# Computational notebook: a minibinder against a DUF1816 domain-containing protein

## The starting design and how it sat

The target was a bacterial DUF1816 domain-containing protein, and the sequence shown may be only one domain of it. The binder was an 81-residue minibinder. Every structure and every outcome below was computed by a model that scores predicted interfaces; nothing was measured.

Target sequence: MSLVTKFLNLLGIKEQQRLPYWLRITTKVPKCTYYFGPFDTPLEAKTLQAGYIEDLMAEEAQGIHIELEQALEPENLTICEDDDLSD

Starting binder sequence: SEELEEKALKKMAKEAKKAIKEVKEKGEPAVKYILVGGYLALYAINKNGNIVYAQVQPVESPEEAREIVEENIDRLEKLLQ

Backbone model:
């Protein structure tokens, strides 16, 4: 059981009243944030996580970090920062 | 340890319940965070007192916790508008 799930359980928030789960995956190269979801359960998200990571690795993304969140749908599902630090 | 995790979660939940009550009393949404025992909780409460965003995770330092909050705070404030 994830930490965020345990936290919400202690607040008395039932699964039927919960926000959907999202996988927030960030990369350093390119510097991007990706949201995958919505998922009904942490298990569904975990089951698909490996495929998302494999896709990012195949595109040579670096610095991949994954967080599981419960939230309303993000306004933007892909957010990349400008790479204009190049000369 | 599991004991430290459980203690941190209980304190986070107590503080979140207080925050929810304050939001309901003021009718103003809020973004809140707390760092307890090496664990960060970051959450957003809408004007009705409902949690519409949450993440909870271990952190190695208060600096890491601050970075996570700063990375997300603007997005969460926009979510609550």
């Amino acid at each position: 059981m994830s930490l965020v799930t345990k936290f919400l359980n202690l607040l008395g928030i039932k699964e039927q009243q919960r926000l959907p789960y999202w996988l927030r995956i960030t990369t350093k190269v390119p510097k991007c944030t990706y949201y995958f979801g919505p998922f009904d359960t942490p298990l569904e998200a975990k089951t698909l996580q490996a495929g998302y990571i494999e896709d990012l690795m195949a595109e040579e993304a670096q610095g991949i970090h994954i967080e599981l969140e419960q939230a309303l749908e993000p306004e933007n599902l892909t957010i990349c920062e400008d790479d204009d630090l190049s000369d | 340890s599991e004991e430290l995790e459980e203690k941190a979660l209980k304190k986070m939940a107590k503080e979140a319940k207080k925050a929810i009550k304050e939001v309901k009393e003021k009718g103003e949404p809020a973004v809140k965070y707390i760092l307890v025992g090496g664990y960060l909780a970051l959450y957003a409460i809408n004007k009705n007192g409902n949690i519409v965003y949450a993440q909870v995770q271990p952190v190695e330092s208060p600096e890491e916790a601050r970075e996570i909050v700063e990375e997300n705070i603007d997005r969460l404030e926009k979510l609550l508008q």

The binder's helix 1 lay along a greasy stretch of the target: Leu9 and Met12 touched target Phe7, while Ala13 and Ala16 reached target Leu10 and Leu11. At its near end, Glu5 paired with target Lys6. From strand 2, Tyr39 met target Leu3 and Tyr43 met Phe7. Strand 3 ran beside target residues 69 to 72, joined by backbone hydrogen bonds, with Tyr53 against target Glu69 and Ala71. Helix 2 added edge contacts near target Arg24, Tyr35 and Leu72.

This design was the first reference. Each round changed three residues at once, and a set was carried forward only if it became the new reference.

## Helix 1 and the outer edge

Round 1 combined A16T, R75K and L79Q. Ala16 lay against target Phe7 and Leu11. Arg75 hydrogen-bonded to target Tyr35 but sat near the like charge of Arg24, and Leu79 touched target Leu72. The variant ranked about level with the reference, which stayed in place. Thr16 kept both of its neighbors, while Lys75 and Gln79 held no steady contact. Those two edge contacts probably carried little weight.

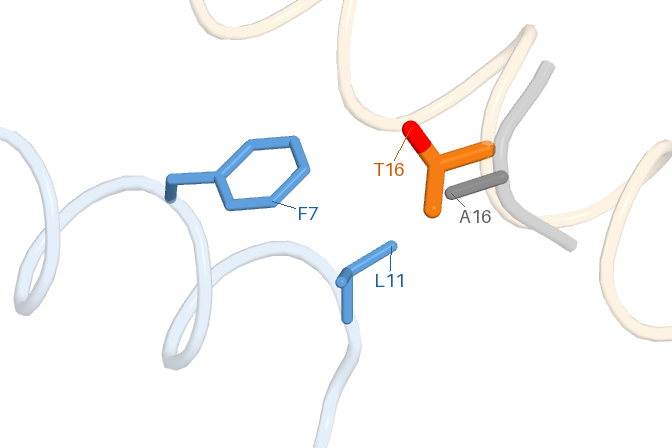
Close-up of A16T, with the old side chain gray, the new one orange and the target's Phe7 and Leu11 blue. These views use one predicted model apiece and draw its polar contacts as dashes; the text follows the consensus of the predictions, so the two can differ.

Round 2 made L4I, K14R and K18E, all on helix 1 and all at positions without a steady target contact. The predicted binding was essentially unchanged, and the reference stood. None of the new side chains found a partner either. Residues this far from the target likely have little direct say in binding, even when a charge is reversed, as in K18E.

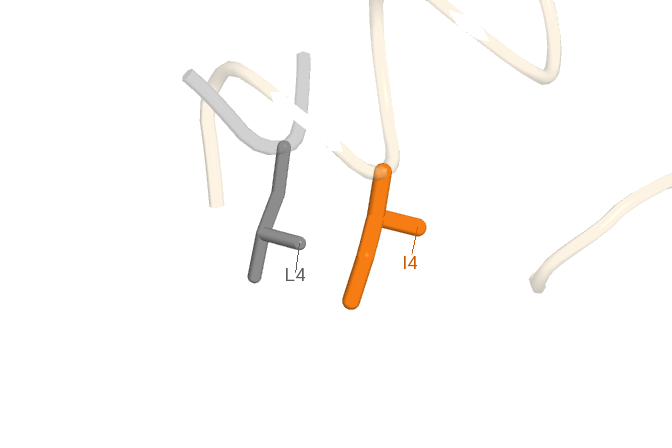
Close-up of L4I, where no target residue is close enough to be drawn.

Round 3 tried L9D, K17P and Y43D. Leu9 rested on target Lys6 and Phe7, Lys17 on target Leu11, and Tyr43 on Phe7. The result was a far poorer predicted binder, so the reference was kept. The model could no longer place the binder with confidence, which leaves no new contacts to read. A plausible reason is that two acids replaced greasy or aromatic surface beside Phe7, which offers nothing to pair with a charge.

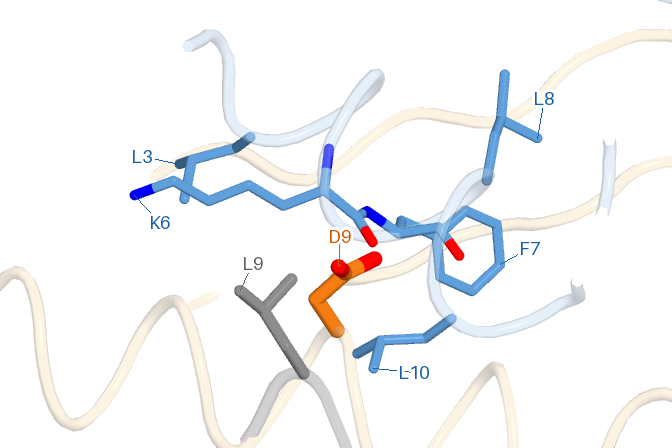
Close-up of L9D, the variant laid onto the earlier design's pose, with target Leu3, Lys6, Phe7, Leu8 and Leu10.

## Strands 2 and 3 beside the target

Round 4 brought M12L, Y39W and Y53W. Met12 touched target Phe7, Tyr39 touched target Leu3, and Tyr53 lay on target Glu69 and Ala71 with a hydrogen bond to Glu69. The modelled interface improved by a large margin, and all three edits entered the new reference. Leu12 still met Phe7, and Trp53 kept everything Tyr53 had; Trp39 only grazed Leu3. Elsewhere, Lys10 reached target Leu10, Ala54 reached target Val4 and Arg75 lay along Arg24, while Leu9 lost Phe7, Ala16 lost Leu11 and Ile51 lost target Ile13. Tryptophan's larger aromatic surface may have helped, but the edits were not separated.

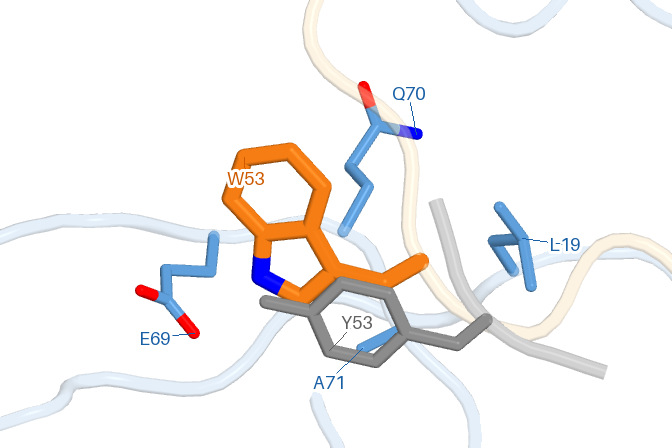
Close-up of Y53W, with target Leu19, Glu69, Gln70 and Ala71.

Round 5 tested L9Y, A54V and V56L. In the reference, Leu9 touched target Lys6; Ala54 lay on Val4 and shared a backbone hydrogen bond with target Gln70; Val56 met target Leu3, Val4 and Phe7. The variant ranked far worse and was dropped. Yet contacts had been added: Tyr9 reached Leu3, Lys6, Phe7 and Leu10, and Val54 touched Val4, Phe7 and Leu19 with its backbone bond intact. Leu56 lost Phe7, and Glu5 lost both Leu3 and its salt bridge to Lys6, which Glu6 took over. All three new side chains were bulkier, so crowding is a reasonable suspicion.

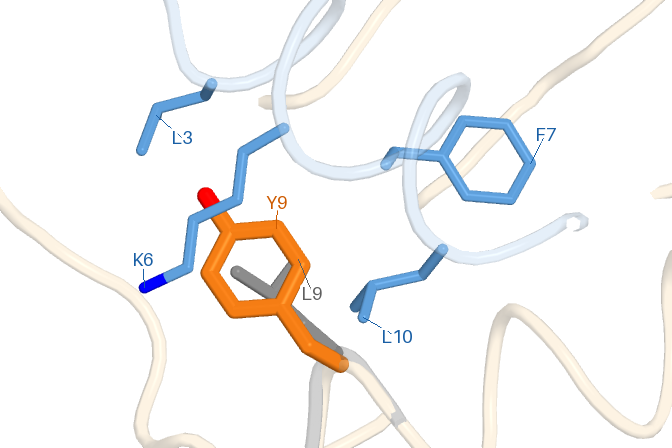
Close-up of L9Y, with target Leu3, Lys6, Phe7 and Leu10.

Round 6 paired L12M with W39Q and Q57V. Leu12 touched Phe7, while Trp39 and Gln57 made only slight contact with Leu3. Predicted binding deteriorated sharply, and the reference held. No trustworthy placement came back. W39Q swapped a large aromatic side chain for a polar one near a greasy leucine, which may have contributed; the round cannot say how much each edit mattered.

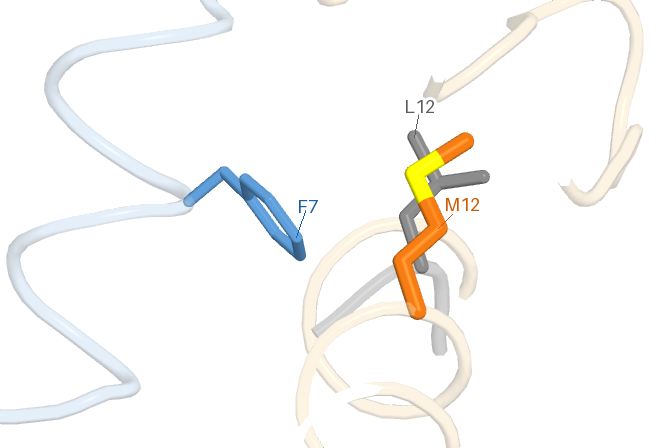
Close-up of L12M, with target Phe7.

Round 7 changed K14R, G37D and W53Y. Lys14 and Gly37 had no steady contact, whereas Trp53 covered Glu69 and Ala71 and hydrogen-bonded to Glu69. This was again a much poorer predicted binder, and nothing was carried forward. The predicted complex lost its confidence. The smaller ring of Tyr53 is one candidate cause, but the starting design had tyrosine there and was still placed confidently, so that edit alone may not explain the collapse.

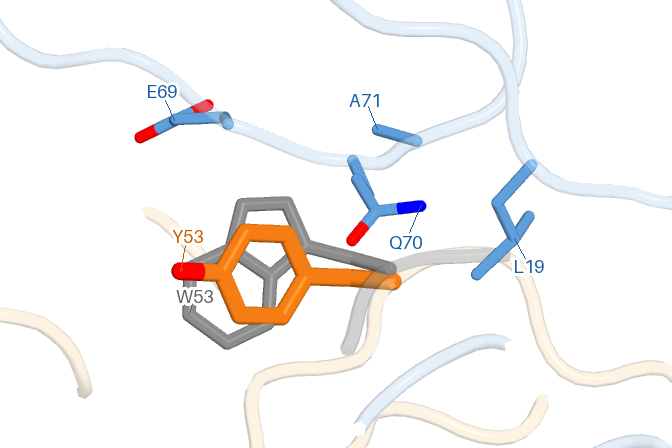
Close-up of W53Y, the variant laid onto the earlier design's pose, with target Leu19, Glu69, Gln70 and Ala71.

## The loop before strand 3, and helix 1 again

Round 8 set L9I and L12M beside I51Y. Leu9 touched Lys6 and Leu12 touched Phe7. Ile51, in the loop, lay on target Leu8 while its backbone hydrogen-bonded to target Gln16. The variant fell far below the reference, which remained. Here too the model gave no dependable arrangement. Tyr51 is larger and more polar than isoleucine, perhaps a poor match for Leu8, though the two helix edits could share the blame.

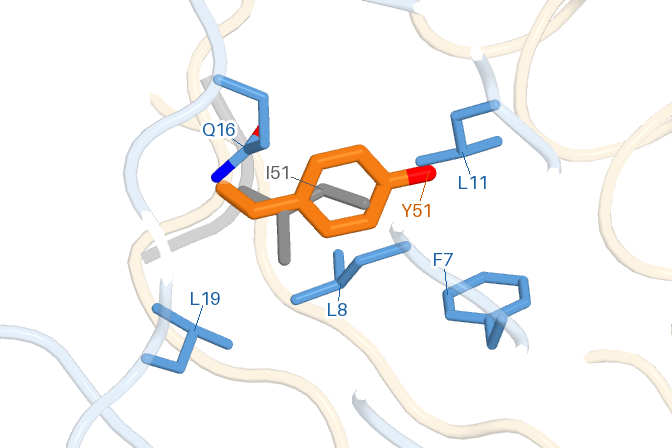
Close-up of I51Y, the variant laid onto the earlier design's pose, with target Phe7, Leu8, Leu11, Gln16 and Leu19.

Round 9 made K10E and K11I on helix 1 and E71A on helix 2. Lys10 touched target Leu10; Lys11 and Glu71 had no steady contact in the reference. The set was a better predicted binder, and all three edits joined the reference. No new contact accounts for it: Glu10 only brushed Leu10, and Ile11 and Ala71 touched nothing steadily. The cause stays open.

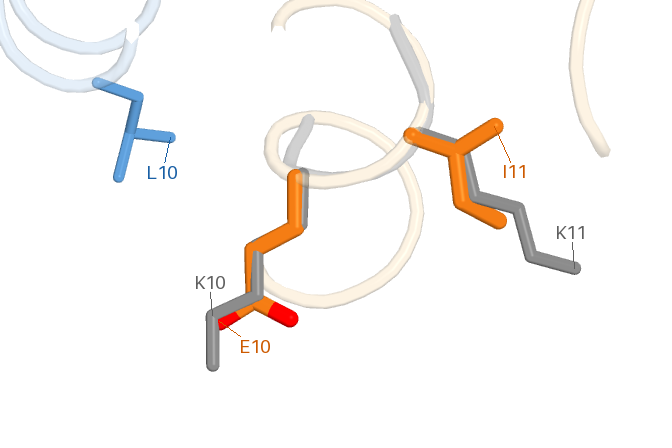
Close-up of K10E and K11I, with target Leu10.

Round 10 introduced A13E, N50F and I51T. Ala13 lay on Leu10, Asn50 grazed target Glu15 and Gln16, and Ile51 touched Phe7 and Leu8 with its backbone bonded to Gln16. The modelled interface deteriorated greatly, so the reference was retained. The binder shifted on the target. Glu13 stayed by Leu10, Phe50 lost its light contacts, and Thr51 moved to Leu11 and Ile13. Leu9, Leu12 and Trp39 gained target neighbors, but Glu5 lost Lys6, and Lys17 and Ile20 lost Leu11. Threonine offers less greasy surface than isoleucine, which may have loosened the loop's hold.

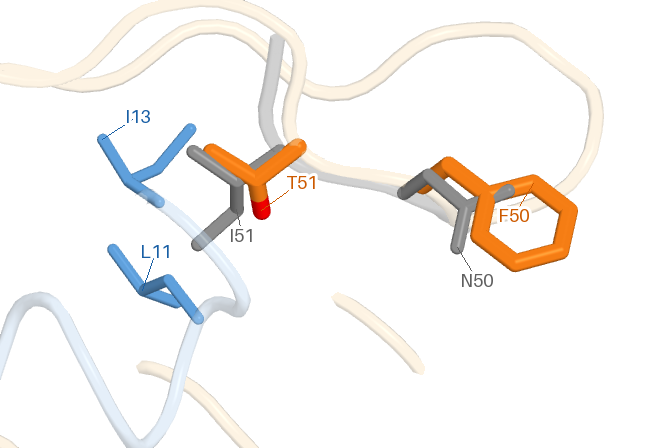
Close-up of I51T and N50F, the old binder laid onto the new pose, with target Leu11 and Ile13.

## Around target Phe7

Round 11 put Y43R, I51D and V56I together. Tyr43 met Phe7; Ile51 met Phe7 and Leu8, with its backbone bond to Gln16; Val56 met Leu3, Val4 and Phe7. The design ranked far worse, leaving the reference unchanged. The binder's position could not be predicted reliably. Arginine and aspartate probably put charge where the target is mostly greasy.

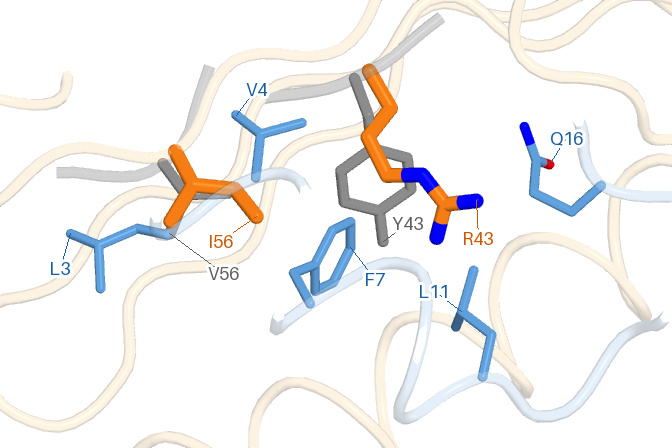
Close-up of V56I and Y43R, the variant laid onto the earlier design's pose, with target Leu3, Val4, Phe7, Leu11 and Gln16.

Round 12 took up L12F, A16G and Y43V, three positions that all touched Phe7. It was a far poorer predicted binder, and the reference stood. Phe12 and Val43 still reached Phe7, and Leu9 regained it, but Gly16 merely skimmed Leu11. Ile20 lost Leu11 and Ile13, and Ala41 lost Phe7. Valine has no aromatic ring to set against Phe7, which may be part of the cost.

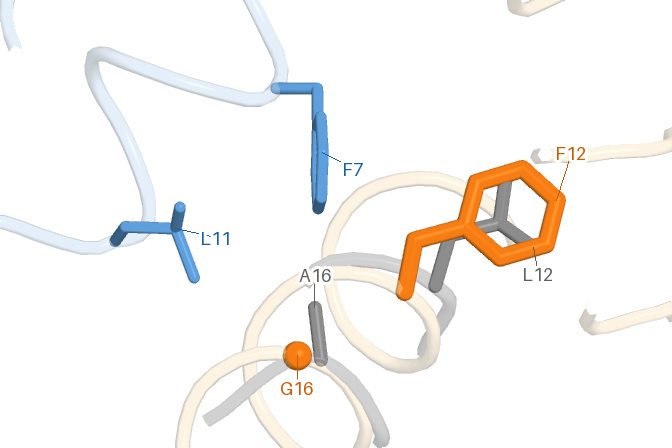
Close-up of L12F and A16G, with target Phe7 and Leu11.

## Glu5, Asn50 and the edges of the contact

Round 13 joined E5D, N50D and P58L. Glu5 touched Leu3 and held a salt bridge to Lys6, Asn50 grazed Glu15 and Gln16, and Pro58 grazed Leu3. Predicted binding dropped steeply, and the set was discarded. Asp5 and Leu58 had no steady contact, and Asp50 only skimmed target Gln17. Ile20 lost Leu11 and Ile13, and Ile51 lost Phe7. An acid at 50, close to the target's own Glu15, may have been unwelcome.

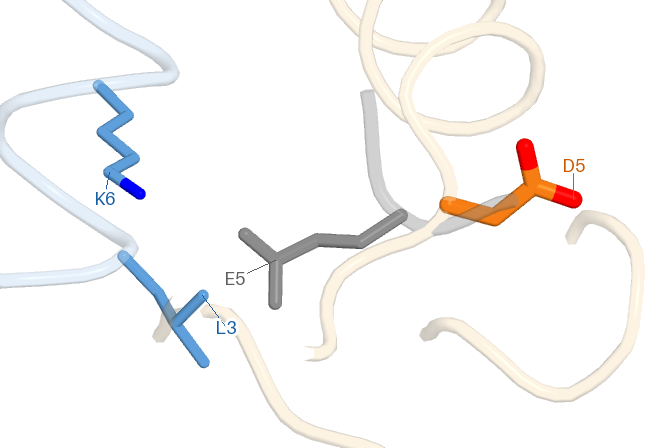
Close-up of E5D, with target Leu3 and Lys6.

Round 14 tried A13F, I20N and Y43N. Ala13 lay on Leu10, Ile20 on Leu11 and Ile13, and Tyr43 on Phe7. The outcome was much worse than the reference, which was kept. The model found no stable answer for the complex. Two asparagines had replaced side chains facing greasy target residues, a likely mismatch in polarity.

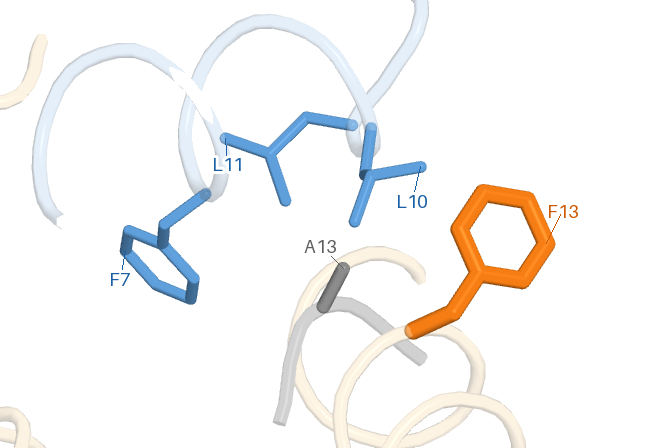
Close-up of A13F, the variant laid onto the earlier design's pose, with target Phe7, Leu10 and Leu11.

Round 15 combined E5N, N50R and V52T. Glu5 and Asn50 had the contacts described in round 13; Val52 touched Leu72 and shared a backbone hydrogen bond with it. The variant came out roughly equal to the reference, which did not change. Asn5 lost both Leu3 and Lys6, Arg50 settled on Glu15, and Thr52 kept Val52's contacts. Arginine's attraction to Glu15 may have offset the lost salt bridge.

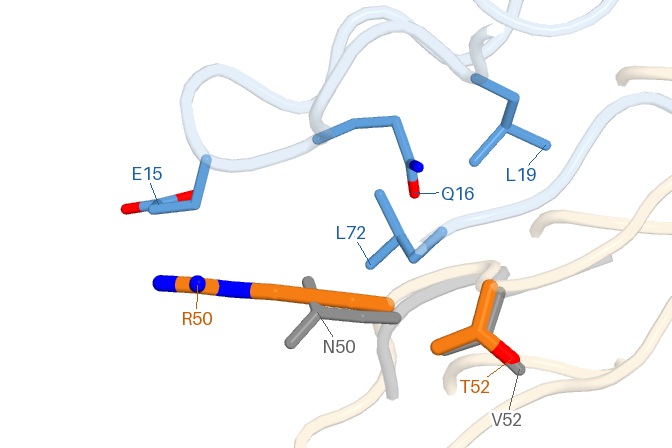
Close-up of V52T and N50R, with target Glu15, Gln16, Leu19 and Leu72.

Round 16 made L12F, I51F and W53Y. Leu12 touched Phe7, Ile51 touched Phe7 and Leu8, and Trp53 covered Glu69 and Ala71 with its hydrogen bond to Glu69. The variant ranked far below the reference, which stood. Phe51 spread over Phe7, Leu8, Leu11, Gln17 and Leu19, its backbone bond moving to Gln17. Tyr53 kept its packing but lost the hydrogen bond. As in round 12, Ile20 lost Leu11 and Ile13, and Ala41 lost Phe7. The larger phenylalanines may have displaced neighbors that mattered more than the added contacts.

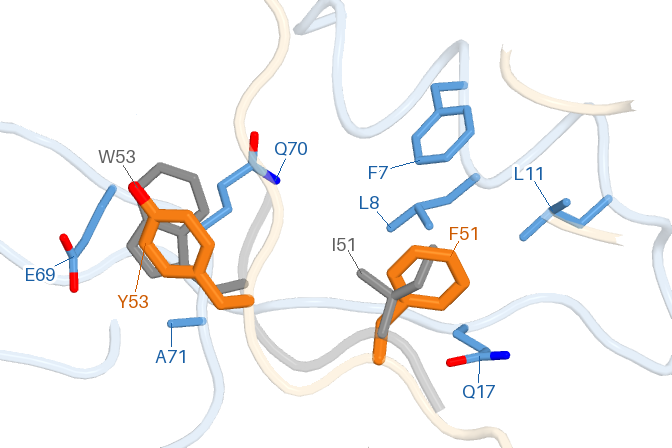
Close-up of I51F and W53Y, with target Phe7, Leu8, Leu11, Gln17, Glu69, Gln70 and Ala71.

## The final complex

The best design was the reference set in round 9, carrying M12L, Y39W, Y53W, K10E, K11I and E71A. It ranked far better than the start, and its interface was predicted with confidence.

Final binder sequence: SEELEEKALEILAKEAKKAIKEVKEKGEPAVKYILVGGWLALYAINKNGNIVWAQVQPVESPEEAREIVEANIDRLEKLLQ

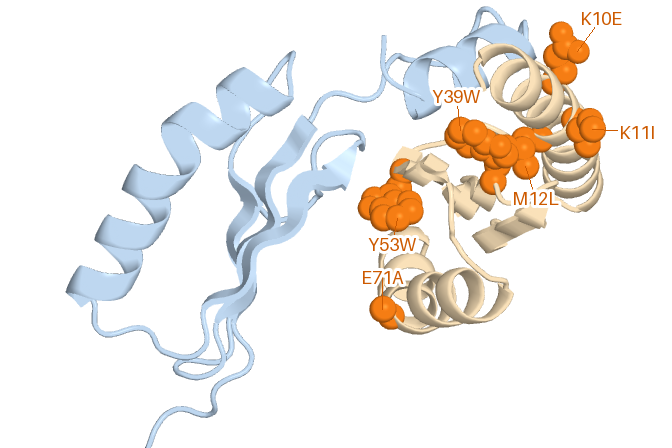
The whole final complex, target pale blue and binder pale orange, with the side chains that differ from the start as orange spheres.

## What this target wants from a binder

The predictions favor a snug, greasy surface around target Phe7, with leucine at 9 and 12, small alanine at 13 and 16, isoleucine at 20, tyrosine at 43 and valine at 56. Threonine at 16 also passed in the starting design. Replacing Tyr43 with acid, base, asparagine or valine always accompanied a large loss. Position 51 favored isoleucine over larger, smaller or charged choices.

Beside target Glu69 and Ala71, tryptophan at 53 appeared in the large gain, and both returns to tyrosine came with large losses. Trp39 followed a similar pattern on thinner evidence. The strand's backbone bonds to Leu72 and Gln70 belong to the predicted interface, and threonine at 52 preserved the first.

The edges were more forgiving. Glu5's salt bridge could go without net loss when Arg50 arrived, while an acid at 50 is best avoided near Glu15. Above all, avoid charge or extra bulk against the greasy center: more contacts did not guarantee better predicted binding. Since edits always came in threes, these are preferences, not proven single-residue effects.